# Designing a minibinder against a Butyricimonas sigma-70 factor

The target is an RNA polymerase sigma-70 factor from Butyricimonas, or possibly one domain of it. Its site is mostly helical, combining a stretch of acidic and nonpolar residues with a C-terminal segment rich in leucine and isoleucine.

Target sequence: MDKSFNKRTSERIDFKRLFDLYYPRLILFAGKYLRDLNDVEDCVLESFSSLWENRKKIENPESVKSYLYSSVRNRCLNMLRHNQLRRIVDIENGMDIMDDTSVELSIIDSELHAMLLQAIRKLPEDARLVLELNTFERLKLHEIAQKMDISLNQVKALKTKALRELKKELGSKFLIISIIIKLL

Starting binder, 70 residues: SRKMRAKIAIIYHLAQAAQAARKKGKSEEEIREELEKEADKLYEKYKKNGIKKSDAKEIVKVVLEKLKEL

Predicted starting complex, target first:
Amino acid sequence: MDKSFNKRTSERIDFKRLFDLYYPRLILFAGKYLRDLNDVEDCVLESFSSLWENRKKIENPESVKSYLYSSVRNRCLNMLRHNQLRRIVDIENGMDIMDDTSVELSIIDSELHAMLLQAIRKLPEDARLVLELNTFERLKLHEIAQKMDISLNQVKALKTKALRELKKELGSKFLIISIIIKLL
Amino acid sequence: SRKMRAKIAIIYHLAQAAQAARKKGKSEEEIREELEKEADKLYEKYKKNGIKKSDAKEIVKVVLEKLKEL
Repeated sequence: MDKSFNKRTSERIDFKRLFDLYYPRLILFAGKYLRDLNDVEDCVLESFSSLWENRKKIENPESVKSYLYSSVRNRCLNMLRHNQLRRIVDIENGMDIMDDTSVELSIIDSELHAMLLQAIRKLPEDARLVLELNTFERLKLHEIAQKMDISLNQVKALKTKALRELKKELGSKFLIISIIIKLL
Repeated sequence: SRKMRAKIAIIYHLAQAAQAARKKGKSEEEIREELEKEADKLYEKYKKNGIKKSDAKEIVKVVLEKLKEL
């Protein structure tokens, strides 16, 4: 009974866990609206403050996610209106009124991007470096071996380790990420 | 780019649908049929973002190929 029981009501919100999980996703999401990092961070932090104040009204984890993204979006839009009023020349076509489809795309992108970054940060340093050089810098494995002063076989082993750990960390999202990487 | 973001969303939805269908024990042909139907819907939703019908069909193919590797 107790081991299968999900957290409910006011006792089940572990706010630190929610912050650690959603903060990087929301920063990336808000960054699609706002260029100033300080403004981005303000919108996200205020949304967490609002979540805390309303925590007893939120019943399940999906409601938390929806609340945070809606709150951040609304705060970003309000800030864009404020900036538009201050800078007439800069705001003529500067506001992008995102429709529901564009919002959904931005949420999915932010979720996947943050999950990948968090998974990469959890990799052992050597495995992470191999993956970054091979995937993002597009170095071939022998070039990585020379750069890191290790054997080609060691590079191959580190890449295999990196991918295995990513699969473990990403779970069902690993399929999605692997397809996206292939389409790069 | 707006097209690339739309492609990512289509991949997201189709990959989730494929994994859910496999978990339910559906055959590869049943999964293909479900993904093709979903891809038509996603094409209609995202064609304004530059998605062509061939893009959605290619994504179905890649999802099915990668699903077999798991």

All structures and binding outcomes here are computed predictions, not measurements. Each round mutates the parent sequence, meaning the best design so far.

## Round 1: R5E

Q: Arg5, in binder helix 1, sits near the target's similarly charged Lys32. Would R5E be a predicted gain or loss for binding?

A: Neither one, so the parent sequence stays. Glu5 only grazes target Leu105. Removing the apparent repulsion seems insufficient by itself.

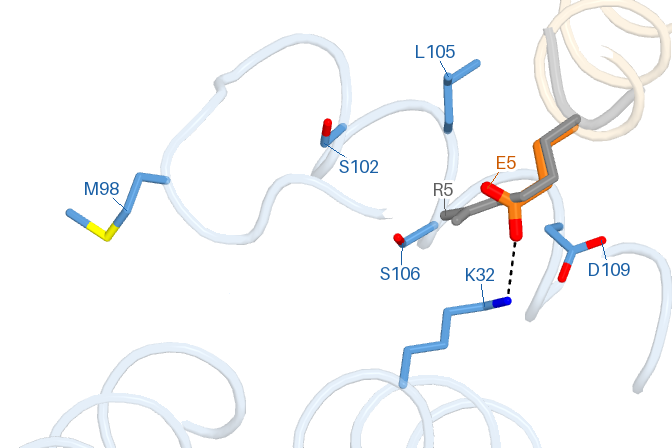
R5E near target Lys32, Leu105 and Asp109, with the old side chain gray, the new one orange and target residues blue. The close-ups each come from a single predicted structure, whose polar contacts are dashed; the text follows the consensus of the predictions, so the two can differ.

## Round 2: R2K

Q: Arg2, in a binder loop, brushes target Ser102. Is the R2K variant predicted to bind more tightly than the parent sequence?

A: No, about as tightly, and it is not kept. Lys2 finds no lasting partner, suggesting that arginine's light contact contributes little.

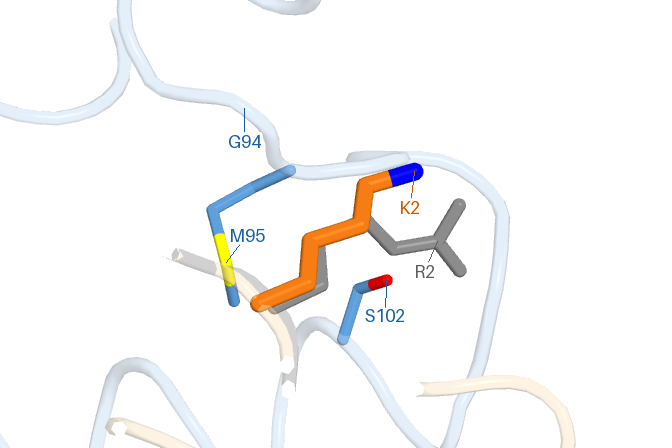
R2K beside target Gly94, Met95 and Ser102.

## Round 3: R5D

Q: R5D puts a short acidic side chain in place of binder Arg5, near target Lys32. Is predicted binding impaired?

A: No, it's preserved, and the parent sequence stands. Asp5 rests against target Leu105 but approaches Asp109, perhaps trading one repulsion for another.

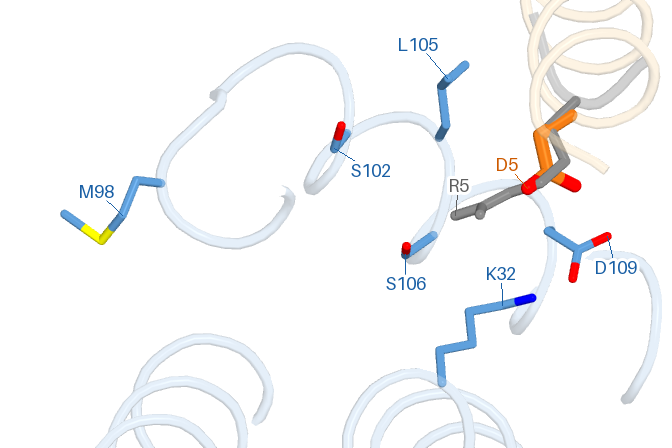
R5D among target Lys32, Leu105 and Asp109.

## Round 4: A15K, Y46V and K66R

Q: Binder Ala15 (helix 1) touches target Leu175 and Ile176, Tyr46 (helix 2) meets target Thr101 and Leu105, and Lys66 (helix 3) meets target Ile179. Is the prediction for A15K with Y46V and K66R gain, loss or neutral?

A: Loss, and all are dropped. The variant has no reliable modelled placement. Lysine may crowd the nonpolar surface that alanine fits, or valine may lack tyrosine's reach, but the effects cannot be separated.

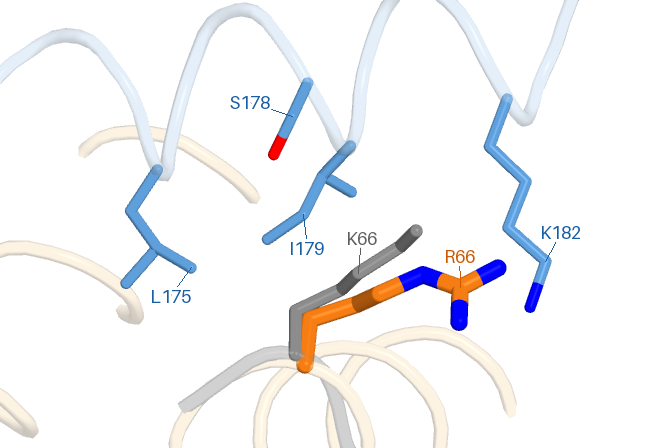
K66R, overlaid on the earlier design's pose, near target Leu175, Ile179 and Lys182.

## Round 5: Q19N

Q: Gln19, in binder helix 1, contacts target Ser172 and Leu175 and hydrogen-bonds to the Ser172 backbone. Does Q19N outperform the parent sequence in predicted binding?

A: Yes, it outperforms, and Q19N carries forward. Asn19 keeps the hydrogen bond without the packing, while binder Ile8 loses contact with target Ile180. A shorter amide may be easier to hold in place, though the contacts alone don't explain the gain.

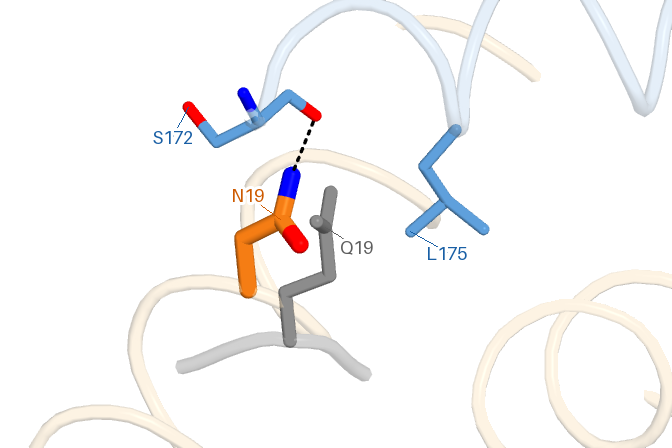
Q19N beside target Ser172 and Leu175.

## Round 6: I11L

Q: Ile11, in binder helix 1, nestles against target Ile179, Ile180 and Leu183. Would I11L be a gain or a loss for modelled binding?

A: A large loss, so Ile11 stays. No dependable bound arrangement emerges. Leucine matches isoleucine in size but branches farther from the backbone, which suggests that shape matters here.

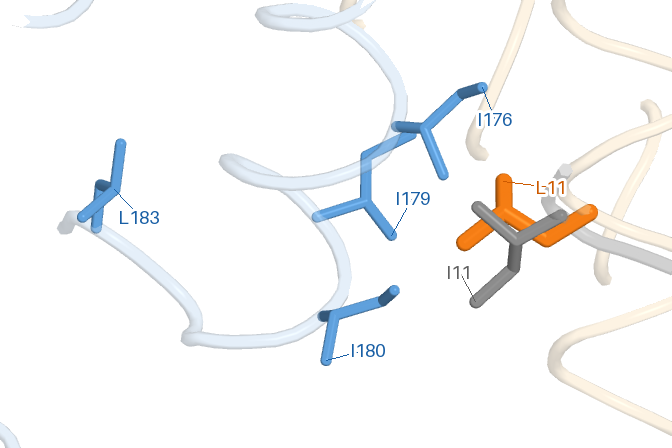
I11L facing target Ile176, Ile179, Ile180 and Leu183.

## Round 7: R5F and L67M

Q: Binder Arg5 now lies against target Met95, and Leu67 in helix 3 skims target Leu175. Is the variant with R5F and L67M expected to bind more tightly than the parent sequence?

A: No, far less tightly, and neither mutation is kept. The modelled complex is too uncertain to show whether the aromatic ring, the methionine or both are responsible.

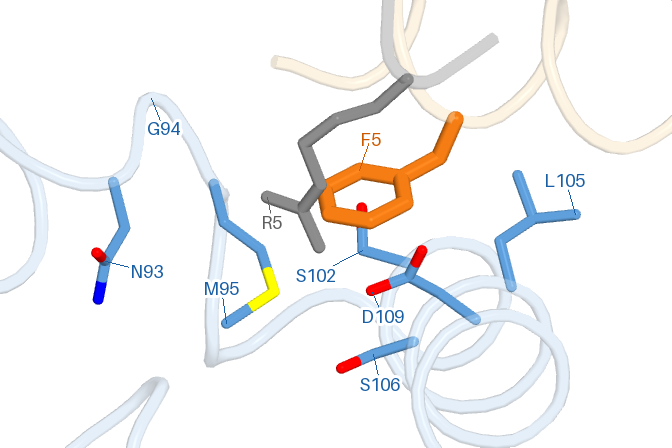
R5F near target Met95, Leu105 and Asp109.

## Round 8: I11M, V63K and L70K

Q: Binder Ile11 meets target Ile179, Ile180 and Leu183. Val63 (helix 3) also touches target Ile179, and the binder's terminal Leu70 touches target Leu175. Is predicted binding impaired by I11M, V63K and L70K together?

A: Yes, severely, and the parent sequence remains. The variant cannot be placed with confidence. Lysines probably suit this hydrophobic surface poorly, and methionine lacks isoleucine's branch, but any of these changes could account for the loss.

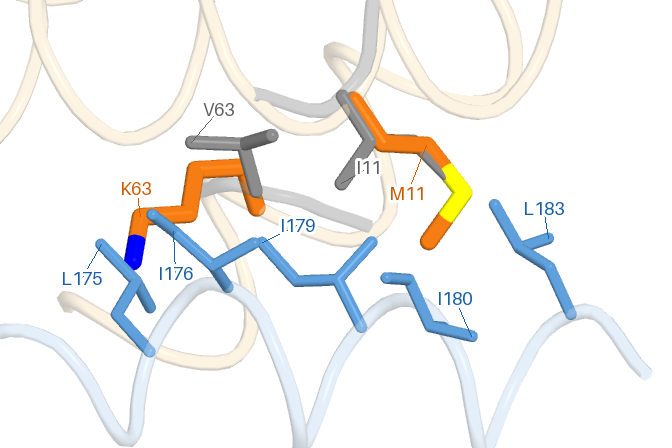
I11M and V63K, overlaid on the earlier design's pose, near target Ile179, Ile180 and Leu183.

## Round 9: N49Y

Q: Asn49, in a binder loop, makes glancing contact with target Thr101 and Leu105. Is N49Y a gain, a loss or neutral for computed binding?

A: Gain, and N49Y joins the parent sequence. Tyr49 settles against target Thr101, its larger ring plausibly covering surface that asparagine hardly reaches.

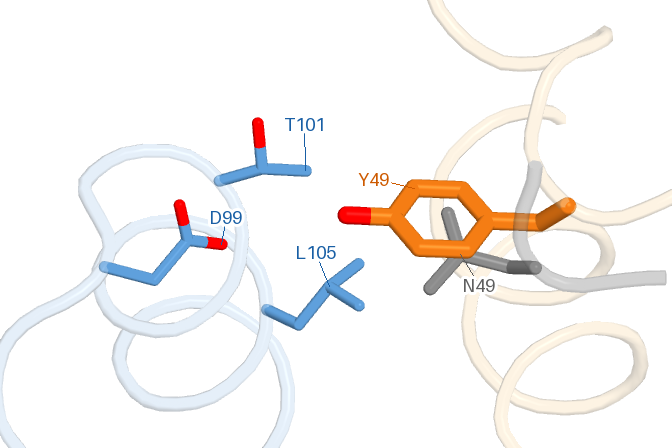
N49Y beside target Asp99, Thr101 and Leu105.

## Round 10: R2M, Q16E and K41E

Q: Binder Arg2 now hydrogen-bonds to target Ser102, Gln16 (helix 1) grazes target Ile176, and Lys41 (helix 2) has no consistent target partner. Does the R2M, Q16E and K41E variant outperform the parent sequence in predicted binding?

A: Yes, it outperforms, and all three carry forward. Met2 packs against target Ser102. Glu16 contacts target Ile176 and forms a salt bridge with Lys173, while Glu41 remains unengaged. Binder Ile11 and Asn19 lose packing with target Leu183 and Ser172, respectively, and Lys48 loses a hydrogen bond to target Thr101. The new charge pair may help, but no mutation is tested alone.

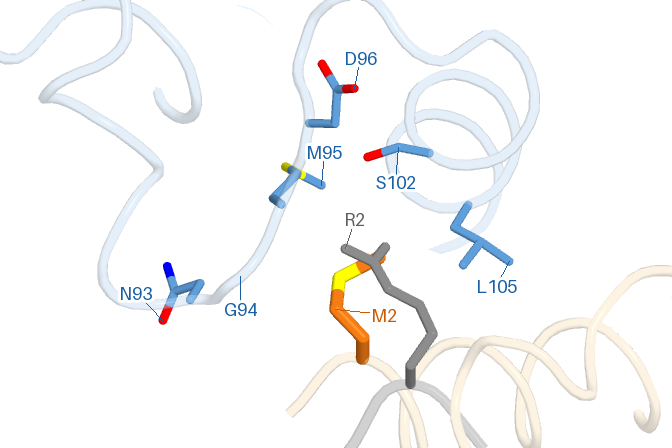
R2M near target Asp96, Ser102 and Leu105.

## Round 11: I11F

Q: Binder Ile11 now sits against target Ile176, Ile179 and Ile180. Would I11F be a predicted gain or loss for binding?

A: A large loss, and it is discarded. No trustworthy pose results. The rigid ring is probably the wrong shape or too bulky for this cluster of isoleucines.

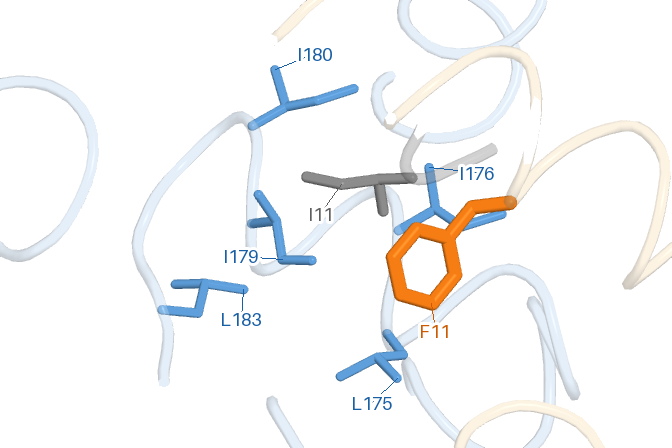
I11F facing target Ile176, Ile179 and Ile180.

## Round 12: I11G, Y49E and L67F

Q: Binder Ile11 contacts the same isoleucines, Tyr49 hydrogen-bonds to target Asp99 and touches Thr101 and Leu105, and Leu67 brushes target Leu175. Are I11G, Y49E and L67F together predicted to tighten binding?

A: No, they are predicted to weaken it greatly, and none is kept. Gly11 scarcely reaches target Ile179 and Leu183, Glu49 retains only target Thr101, and Phe67 leans on target Leu175. Binder Ile8 regains target Ile180, but Lys48 and Glu58 lose target Thr101 and Leu183, respectively. Removing the side chain at position 11 is a plausible cause, although losing the tyrosine may also matter.

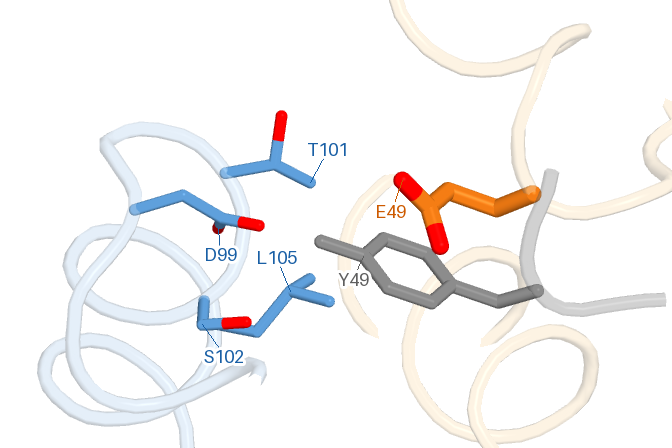
Y49E beside target Asp99, Thr101 and Leu105.

## Round 13: I11V

Q: I11V trims one carbon from the binder side chain facing target Ile176, Ile179 and Ile180. Is modelled binding impaired?

A: No, it's preserved, though the parent sequence keeps Ile11. Val11 holds target Ile179 and Ile180, and other contacts shift, with binder Ile8 moving from target Leu184 to Ile180. Valine shares isoleucine's branch at the beta carbon, which may explain why it is tolerated where leucine and phenylalanine are not.

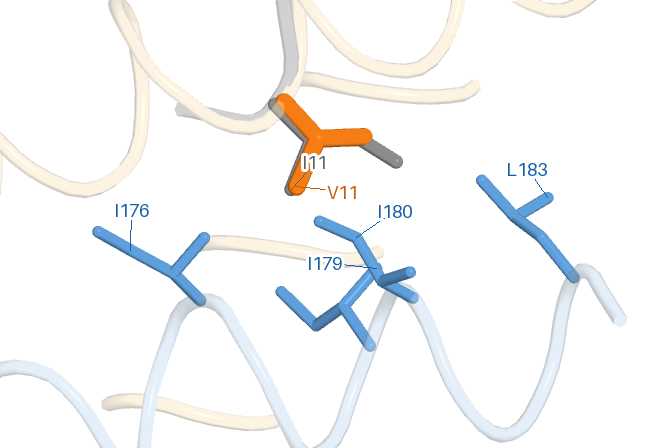
I11V facing target Ile176, Ile179, Ile180 and Leu183.

## Round 14: M4R and R5E

Q: In binder helix 1, Met4 touches target Leu184, while Arg5 touches target Leu105 and lies near Lys32. Is M4R with R5E a gain, a loss or neutral for predicted binding?

A: Gain, and both are adopted. Arg4 forms a salt bridge with target Asp109, and Glu5 forms one with target Lys32 despite lying against the negative Asp109. Among other shifts, binder Glu65 pairs with target Lys182, and His13 loses its hydrogen bond to target Glu104. R5E alone is neutral in round 1, so the benefit may depend on Arg4 or on the intervening mutations.

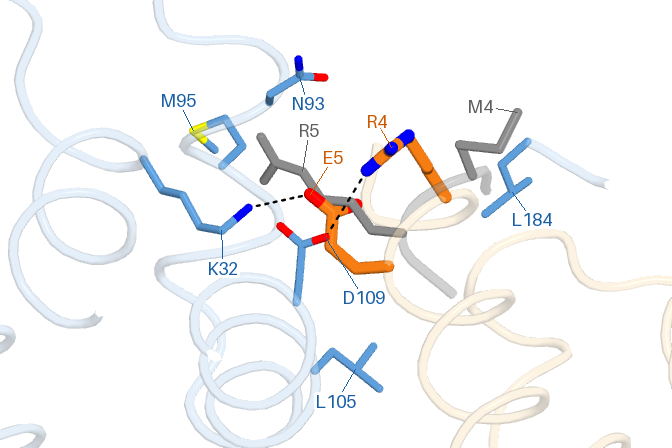
M4R and R5E near target Lys32, Asp109 and Leu184.

## Round 15: E29D

Q: Glu29, in binder helix 2, has no stable contact with the target. Does E29D outperform the parent sequence in predicted binding?

A: No, they perform alike, and Glu29 stays. Asp29 is also unengaged, which probably explains the tie, although binder His13 and Tyr46 gain hydrogen bonds to target Glu104.

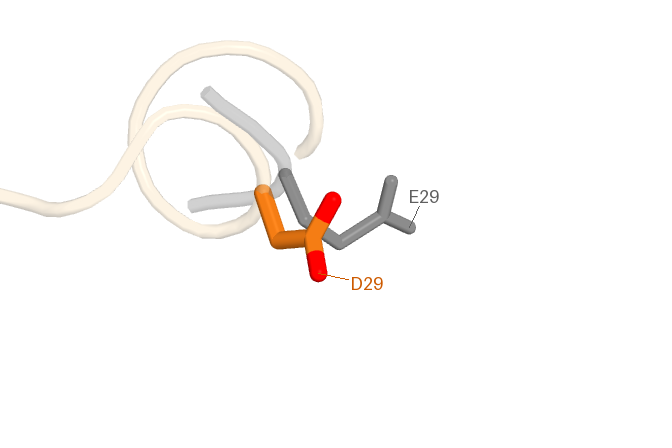
E29D, with no target residue close enough to draw.

## The resulting design

The best design comes from round 14 and carries R2M, M4R, R5E, Q16E, Q19N, K41E and N49Y. Its predicted binding is far better than the starting binder's, and its interface is modelled with confidence.

Final sequence: SMKREAKIAIIYHLAEAANAARKKGKSEEEIREELEKEADELYEKYKKYGIKKSDAKEIVKVVLEKLKEL

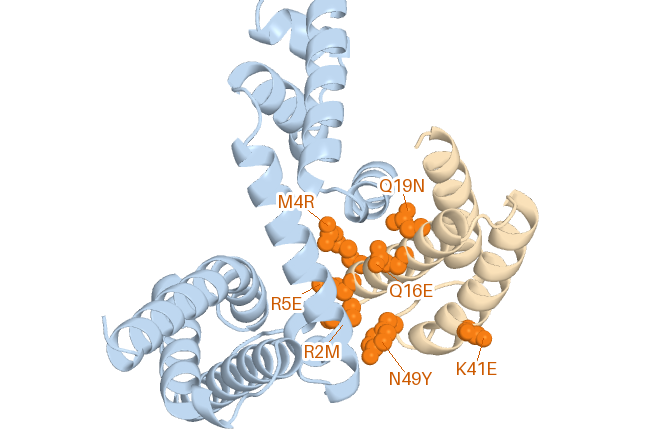
The final complex, with the target pale blue, the binder pale orange and side chains that differ from the start as orange spheres.

## What this target wants

The predictions favor a closely fitted nonpolar face against the target's C-terminal helix. Binder position 11 does best with a beta-branched side chain, isoleucine or valine, against target Ile179 and Ile180. Binder Ala15, Val62, Val63 and Leu70 extend that face, and Tyr12 spans target Ile108, Leu112 and Ile176. Binder Met2, Tyr46 and Tyr49 cover a second patch around target Leu105.

Around these patches, the favored design uses the short amide of Asn19 to reach the target's Ser172 backbone. It also matches charges: binder Arg4, Glu5, Glu16, Lys45 and Glu65 pair with target Asp109, Lys32, Lys173, Glu104 and Lys182, respectively, though the value of each pair is not isolated.

The predictions argue most clearly against leucine or phenylalanine at position 11. With less certainty, since these mutations come in groups, they also disfavor glycine or methionine there, lysine at 15, 63 or 70, phenylalanine at 5, and giving up the tyrosines at 46 and 49.